Researcher: The target is the nitrite reductase small subunit from Bacteroidota, possibly just one domain of it.

Target sequence: MQTTINSGEATRDVQSPAMKWLAACRVEDVPGDGGACVLLGGEQIAIFYFSRRDQWYATENRCPHKQQMVLSRGMTGSAGPDSEPKVACPFHKKTFSLRTGECLSGEDYRVRTYPVKVKNGKVYIGFPW

Starting antibody Fv, with heavy (HC) and light (LC) chains each numbered sequentially: VH: EVQLQQSGAELVKPGASVKISCKASGYTSTSYYNNWVKQSRGKSLEWIGYIYVGRGVKNYNQRFKGKATLTVDKSSSTAYIQLNSLTSEDSAVYYCARDETNSPVEVTYWGQGTSVTVSS VL: DIVMTQTTSSLSASLGDRVTISCRASQDTSDFLNWYQQKPDGTVKLLLYYANQLASGVPSRFSGSGSGTDYSLTISNLEPEDIATYYCQQELSTPVTFGGGTKLEIK

A model of the two together, with the target as the first chain:
Amino acid sequence: MQTTINSGEATRDVQSPAMKWLAACRVEDVPGDGGACVLLGGEQIAIFYFSRRDQWYATENRCPHKQQMVLSRGMTGSAGPDSEPKVACPFHKKTFSLRTGECLSGEDYRVRTYPVKVKNGKVYIGFPW
Amino acid sequence: EVQLQQSGAELVKPGASVKISCKASGYTSTSYYNNWVKQSRGKSLEWIGYIYVGRGVKNYNQRFKGKATLTVDKSSSTAYIQLNSLTSEDSAVYYCARDETNSPVEVTYWGQGTSVTVSS
Amino acid sequence: DIVMTQTTSSLSASLGDRVTISCRASQDTSDFLNWYQQKPDGTVKLLLYYANQLASGVPSRFSGSGSGTDYSLTISNLEPEDIATYYCQQELSTPVTFGGGTKLEIK
């Protein structure tokens, strides 16, 4: 079947592998209003916790600007009218949405995001995503 | 609160295709999981798959590969399912459903369902 | 695929009764198990997630229990609006699968 481009729609069918919830760490392993890095399936994943809104986010740990495994150490924030959760790479402050993985600092970079669930004091990642 | 409005009932002939829409309202998020579920008369719910609107990632139940195609129009907050090569086995109610949180398969909000009847 | 089994397809009970609906998974779902209510008009809503957590707006007469492969939904003090079919659903891994449903009727 040939993919057809229509009004504003993505042009490509992307079939992801089967997804499973995997235990990544305990909630206390992620600092409040900060991040931590875990290894799942050979991939470094950054996990972020926003303590005031009790929200969790996960991305690949690699910053696409310089291909460094550093996003878990980035500065997190949600300032702004929409309170968009974001992380700034510690080296060149490239900023990414933690919801979408899109670069918010004007470049075409993207980071992969992963779904997160918390249950019984454990943080789970939907993987592979 | 999120509301999902599906397109109306379809009566179609075998071999045809149908496209069902699911329009979301009452929220501000531009990235979410939209799921589709089939229910044949008198039977259980069967998960068809989801599409993640923010990245276009799709995950299909193997039983529906080739039968169903999931798409979205992000600008209108509308998800679609197209069903191809219809047979009487495809007669069912089709639901769209999405999460309240960023959870791909825990679905809080359900559309009203769209009945598809494939007549000979 | 993880097979979800609800061996009781229908139940009849009186108003005010306590009703328990069972669900068995073919393998451990690690409490990634949800319950849905489908009213006779076809409307569906989430009742419970994570096996025992009430969804927003769900009355406390609904509760969930169980772990591993065996789960239950309990409705205490049955009310007329509880006439519905109840489905369990595992979300541990795709493909997501539902139980066959248990239809609850009030005498």
């Amino acid at each position: 079947m040939q993919t057809t481009i229509n009004s504003g729609e993505a042009t490509r069918d992307v079939q992801s592998p089967a997804m499973k919830w995997l235990a990544a760490c305990r909630v206390e392993d992620v600092p409040g209003d900060g991040g931590a890095c875990v290894l799942l399936g050979g991939e470094q994943i950054a996990i972020f916790y926003f303590s005031r809104r009790d929200q969790w986010y996960a991305t690949e740990n690699r910053c696409p600007h310089k291909q460094q495994m550093v996003l878990s150490r980035g500065m997190t924030g949600s300032a702004g009218p929409d309170s968009e959760p974001k992380v700034a790479c510690p080296f060149h402050k490239k900023t990414f949405s933690l919801r979408t993985g899109e670069c918010l600092s004007g470049e075409d970079y993207r980071v992969r995001t992963y779904p997160v669930k918390v249950k019984n004091g454990k943080v789970y990642i939907g993987f592979p995503w | 609160e999120v509301q999902l409005q599906q397109s109306g009932a379809e009566l179609v002939k075998p071999g045809a295709s149908v496209k069902i829409s699911c329009k979301a309202s009452g929220y501000t998020s531009t990235s979410y999981y939209n799921n589709w579920v089939k229910q044949s008369r008198g039977k259980s719910l069967e998960w068809i798959g989801y599409i993640y609107v923010g990245r276009g990632v799709k995950n299909y139940n193997q039983r529906f590969k080739g039968k169903a195609t999931l798409t979205v129009d992000k600008s209108s907050s509308t998800a679609y399912i197209q069903l191809n090569s219809l047979t009487s086995e495809d007669s069912a109610v089709y639901y769209c459903a999405r999460d309240e949180t960023n959870s791909p398969v825990e679905v809080t909000y359900w559309g009203q369902g769209t009945s598809v009847t494939v007549s000979s | 695929d993880i097979v979800m089994t609800q061996t009781t397809s229908s139940l009849s009970a009186s108003l005010g009764d306590r009703v328990t609906i069972s669900c068995r998974a073919s393998q451990d779902t690690s409490d990634f198990l949800n319950w849905y209510q489908q009213k006779p008009d076809g409307t569906v809503k989430l009742l419970l997630y994570y096996a025992n957590q009430l969804a927003s707006g769900v009355p406390s007469r609904f509760s969930g229990s169980g772990s591993g492969t065996d789960y239950s939904l309990t409705i205490s003090n049955l009310e007329p609006e509880d006439i519905a079919t109840y489905y369990c659903q595992q979300e541990l891994s795709t493909p997501v699968t539902f139980g066959g449903g248990t239809k609850l009727e009030i005498k």

Modeller: Every structure and outcome here is predicted rather than measured, and real binding may differ.

Researcher: What does LC T94->K do, in CDR-L3?

Modeller: The threonine hydrogen-bonds to the backbone of target M19 through both its own backbone and its hydroxyl. The swap is a large predicted loss, with no reliable pose. Lysine probably cannot replace a short hydroxyl held so close to the target's main chain.

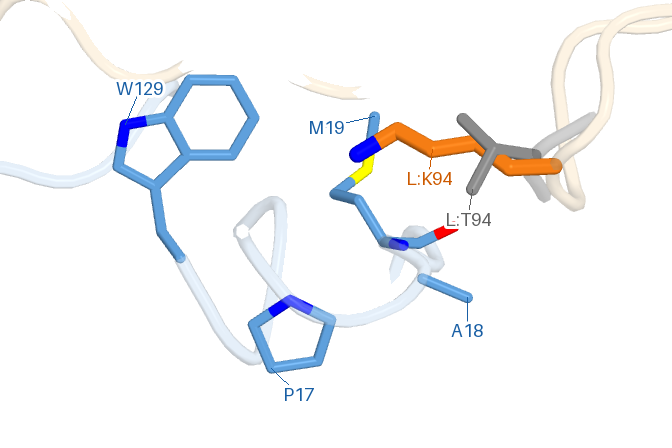
LC T94->K overlaid on the earlier pose near target P17, A18, M19 and W129, with the old side chain gray, the new one orange and target residues blue. In every panel, a dashed line is a polar contact in that particular model; some don't hold up in repeat predictions, and the text doesn't count them.

Researcher: And LC F32->L, in CDR-L1?

Modeller: The phenylalanine rests against target W21 and Y124. Leucine is far inferior by the score, and the binder has no clear placement. These aromatic strand residues may need a flat ring beside them, which a branched hydrophobe cannot supply.

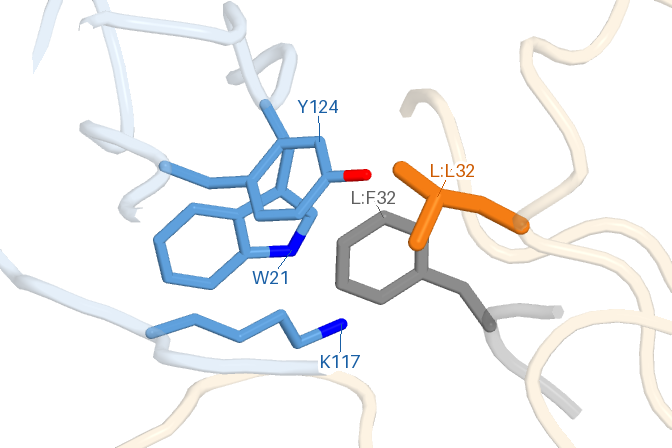
LC F32->L beside target W21, K117 and Y124.

Researcher: What about HC P104->Y together with LC D31->A?

Modeller: HC P104, in CDR-H3, has no lasting target contact, while LC D31, in CDR-L1, grazes target K119 and N120. The modelled interaction gets much weaker, and the pose becomes uncertain. Added bulk or the lost negative charge could be responsible, but this mutant cannot separate them.

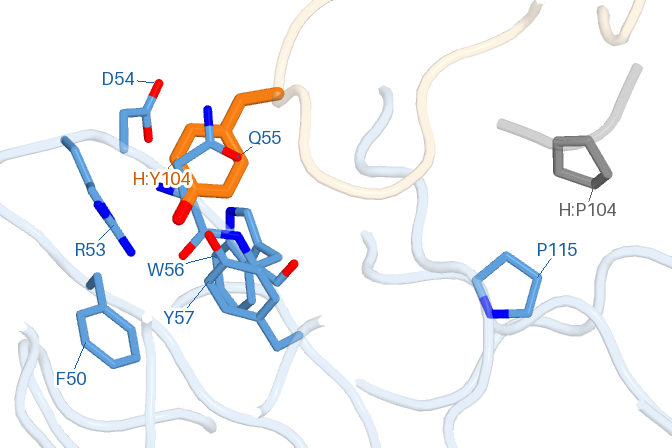
HC P104->Y overlaid on the earlier pose near target F50, R53, D54, Q55, W56, Y57 and P115.

Researcher: How does HC P104->E fare by itself?

Modeller: It replaces the same proline, which has no steady partner. This is a predicted gain and becomes the working design. The pose shifts, putting the glutamate near target D54 and HC R55 near target R112, both like-charge pairings. Hydrogen bonds from HC K58 to target S16 and from HC N59 to target P17 disappear. These contacts do not explain the gain, though removing proline may let the loop settle differently.

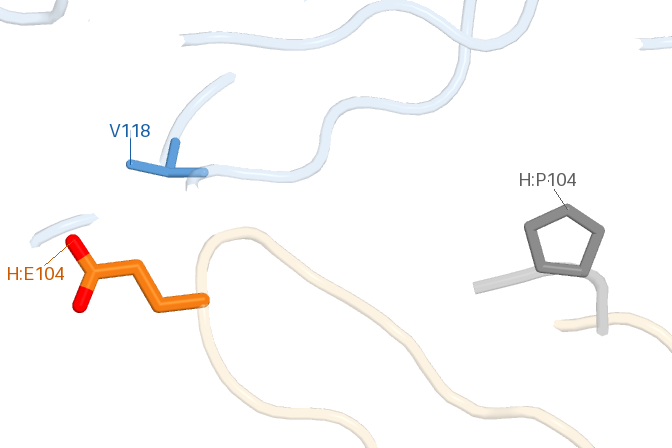
HC P104->E near target V118, with the old binder overlaid on the new pose.

Researcher: What happens with LC F32->W?

Modeller: In the working design, that ring lies against target W21, K117 and Y124. Tryptophan is far inferior by the score and yields no dependable pose. Since leucine also fares badly, the site seems to select for phenylalanine's size and shape, beyond just a greasy or aromatic side chain.

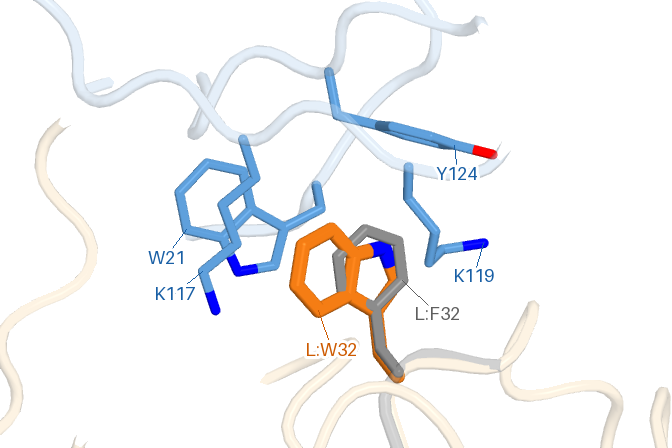
LC F32->W overlaid on the earlier pose near target W21, K117, K119 and Y124.

Researcher: And LC D31->S?

Modeller: The aspartate now sits against target K119. The predicted loss is large, with no trustworthy pose. Serine keeps some polarity but gives up the charge, which suggests that an acid suits this lysine-bearing patch. That could also contribute to the earlier result with alanine.

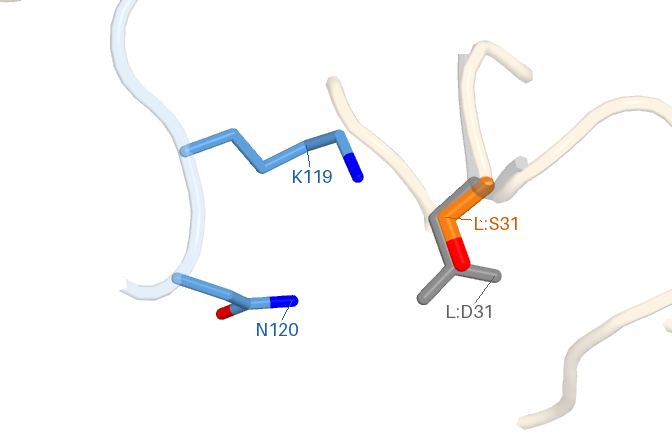
LC D31->S overlaid on the earlier pose near target K119 and N120.

Researcher: What does HC E104->V do?

Modeller: The glutamate is close to the similarly charged target D54. With valine the modelled interaction gets stronger, so this becomes the working design. Valine packs against D54 and the pose moves again. HC T30 gains a hydrogen bond to target R99, and HC Y52 and HC R55 meet target W129, while LC D31 stops packing against target K119. A compact, neutral side chain probably helps by removing the repulsion.

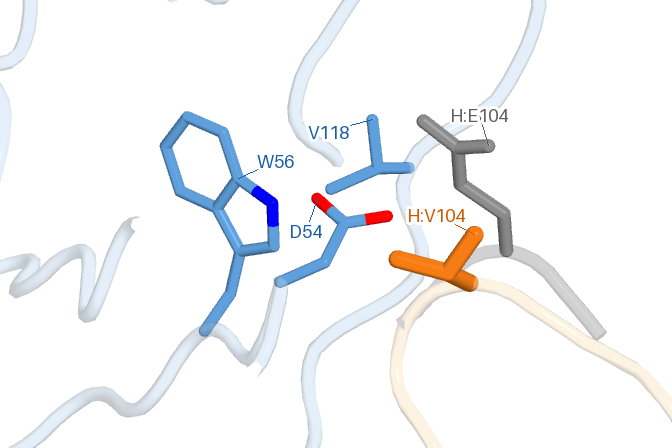
HC E104->V beside target D54, W56 and V118.

Researcher: How about LC T94->M?

Modeller: The threonine still holds the backbone of target M19. Methionine brings a large predicted loss and no settled pose. It is uncharged, so lysine's charge is unlikely to be the whole problem here. Both replacements are longer and lack the hydroxyl.

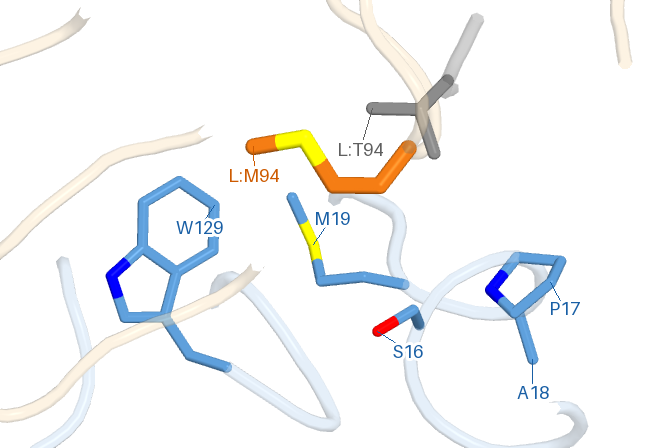
LC T94->M near target S16, P17, A18, M19 and W129.

Researcher: What comes of pairing HC S103->T with LC Y50->P?

Modeller: HC S103, in CDR-H3, hydrogen-bonds to the backbones of target W56 and V118 and packs against W56 and V116. LC Y50, in CDR-L2, leans on target K119 and N120. The mutant is superior by the score, and both swaps enter the working design.

The new residues make little contact: threonine just brushes target D54, and proline target N120. But the pose shifts, bringing HC Y33 onto target W21 and P115 and HC Y52 onto P115, while HC N102 loses a hydrogen bond to target Q55. The benefit may come from this repacking, and neither swap can be credited alone.

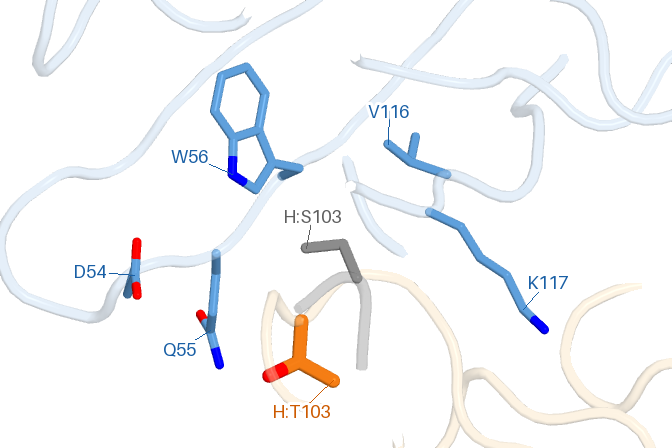
HC S103->T near target D54, Q55, W56, V116 and K117.

Researcher: And HC N102->Q with HC V104->E?

Modeller: HC N102, also in CDR-H3, pairs its backbone with target W56 and V116, and its side chain bonds to the W56 backbone. HC V104 rests on target D54. The modelled interaction gets much weaker.

Glutamine only skims target D54, Q55, W56 and V116, and glutamate packs against target V118. Elsewhere, LC S30 loses its hydrogen bond to target Y124, and LC D31 and LC Q53 lose contacts with target N120. The longer amide may spoil the backbone pairing, but the returning acid could be equally responsible.

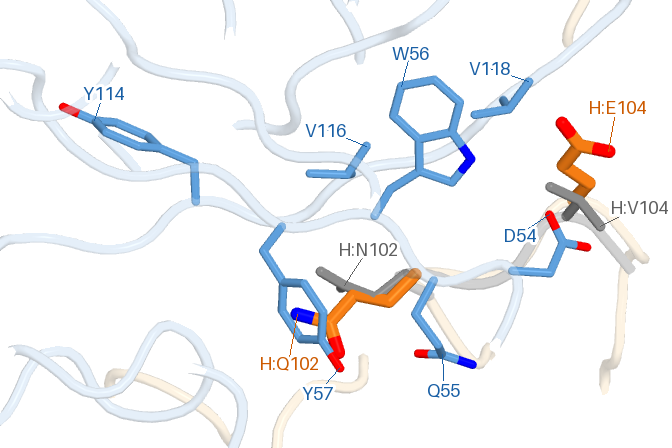
HC N102->Q and HC V104->E among target D54, Q55, W56, Y57, Y114, V116 and V118.

Researcher: What if HC V104->E comes with HC T30->E?

Modeller: The valine packs against target D54, and HC T30, in CDR-H1, now hardly reaches target R99. This mutant is far inferior by the score, with no convincing pose. Repulsion from D54 is plausible, although this pair alone cannot show which swap matters.

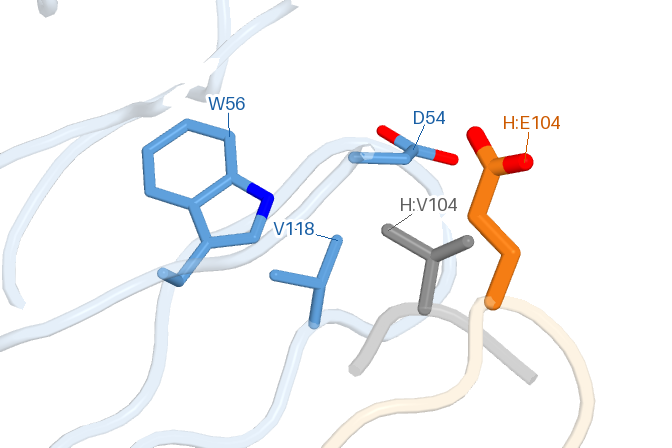
HC V104->E overlaid on the earlier pose near target D54, W56 and V118.

Researcher: Then what does HC T30->E do alone?

Modeller: It changes only that threonine at the fringe of target R99. The modelled interaction is essentially unchanged, and the working design keeps threonine. Glutamate also just grazes R99, so having an opposite charge nearby brings no evident benefit. This points to HC V104->E as the main cause of the preceding loss.

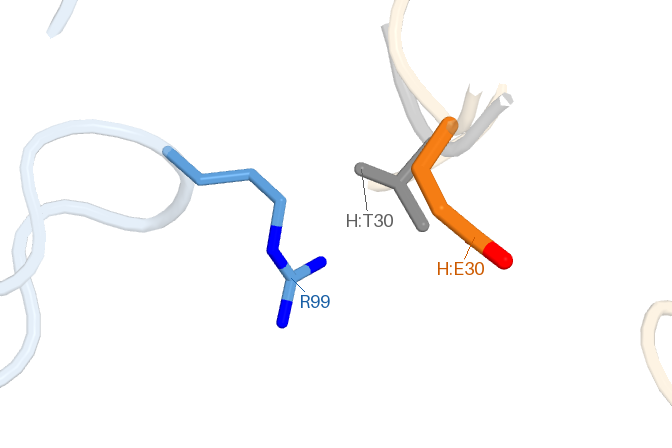
HC T30->E near target R99.

Researcher: What about LC L92->E, in CDR-L3?

Modeller: The leucine packs against target K20 and W21 and pairs its backbone with W21. The swap is a predicted loss. Glutamate keeps the backbone bond and the K20 packing, and even adds a salt bridge to K20. However, the packing against W21 goes, as does the hydrogen bond from LC S30 to target Y124. Covering the tryptophan seems worth more than the new ion pair.

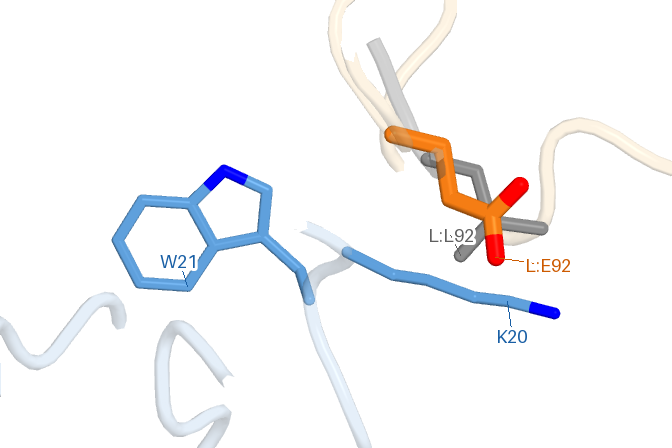
LC L92->E beside target K20 and W21.

Researcher: And HC Y33->K, in CDR-H1?

Modeller: The tyrosine lies against target M19, W21 and P115. With lysine the modelled interaction gets far weaker, and no clear pose emerges. A broad ring likely covers this nonpolar patch much better than a thin, charged chain can.

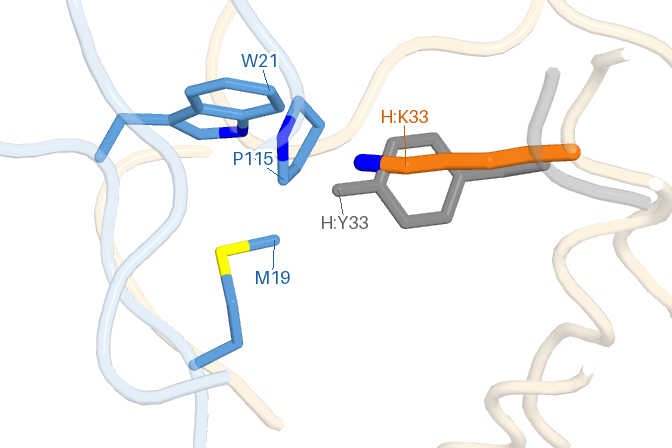
HC Y33->K overlaid on the earlier pose near target M19, W21 and P115.

Researcher: How does LC T94->L fare?

Modeller: Threonine's backbone and hydroxyl are still bonded to target M19. Leucine is far inferior by the score. The pose shifts so that it pairs its backbone with target A18 and packs against K20. HC Y33 comes off target W21, HC N59 loses a hydrogen bond to target P17, and HC D99 loses its salt bridge with target K117. Taken with lysine and methionine, this suggests that threonine's small size and hydroxyl keep the loop aligned with the target's backbone.

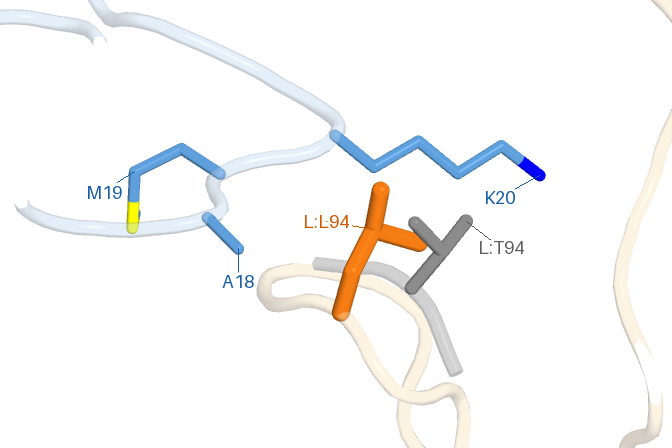
LC T94->L near target A18, M19 and K20.

Researcher: What about HC Y52->M with HC V104->E?

Modeller: HC Y52, in CDR-H2, packs against target P115, and HC V104 against target D54. The pair gives a large predicted loss and no reliable pose. Losing a ring against proline may hurt, but the glutamate swap appears in other heavy losses, so methionine's own effect is unknown.

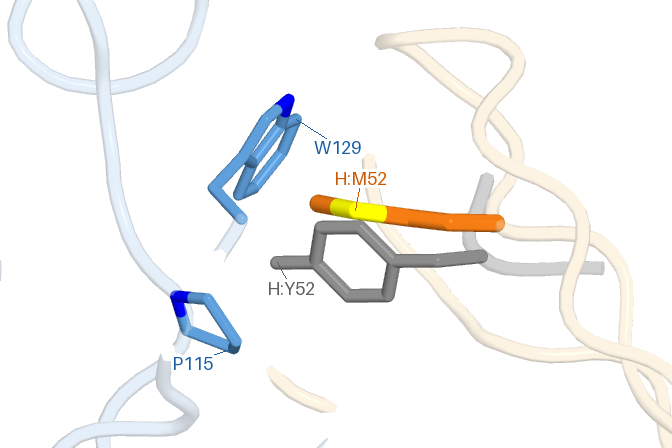
HC Y52->M overlaid on the earlier pose near target P115 and W129.

Researcher: Which design comes out best overall?

Modeller: The working design carrying HC S103->T, HC P104->V and LC Y50->P. It is far superior to the start by the score, though its predicted interface is only moderately certain.

Final sequence: VH: EVQLQQSGAELVKPGASVKISCKASGYTSTSYYNNWVKQSRGKSLEWIGYIYVGRGVKNYNQRFKGKATLTVDKSSSTAYIQLNSLTSEDSAVYYCARDETNTVVEVTYWGQGTSVTVSS VL: DIVMTQTTSSLSASLGDRVTISCRASQDTSDFLNWYQQKPDGTVKLLLYPANQLASGVPSRFSGSGSGTDYSLTISNLEPEDIATYYCQQELSTPVTFGGGTKLEIK

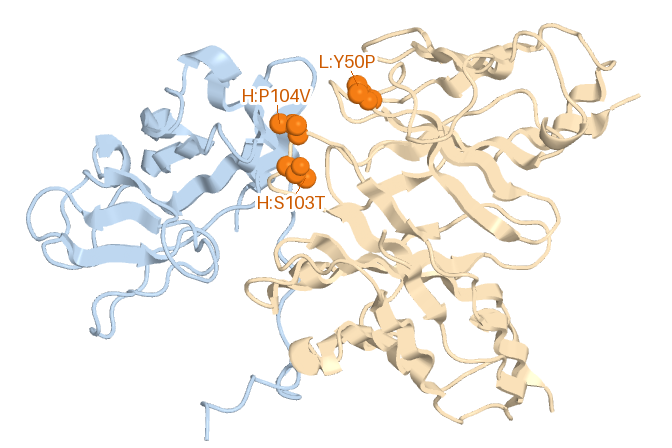
The whole final complex, with the target pale blue, the binder pale orange and side chains that differ from the start as orange spheres.

Researcher: So what does this target want from a binder?

Modeller: The predictions favor backbone pairing with nonpolar packing around it. LC T94 and LC L92 pair with target M19 and W21, and HC N102 with target W56 and V116. Threonine is preferred at LC 94, while asparagine at HC 102 is supported by its contacts but never tested alone. Target W21 is best covered by phenylalanine at LC 32, leucine at LC 92 and tyrosine at HC 33, with that tyrosine and HC Y52 also resting on target P115.

Acids suit the target's lysines in the final model: HC D99, HC E106 and LC E91 form salt bridges in the K117 and K119 patch, and LC D31 with K122. Of these, only LC D31 is tested by a swap. Beside target D54, a compact neutral residue such as valine is favored at HC 104.

The predictions argue against returning an acid to that position, putting longer side chains at LC 94, reshaping the ring at LC 32, removing the acid at LC 31, or trading the packing on target W21 for a charge.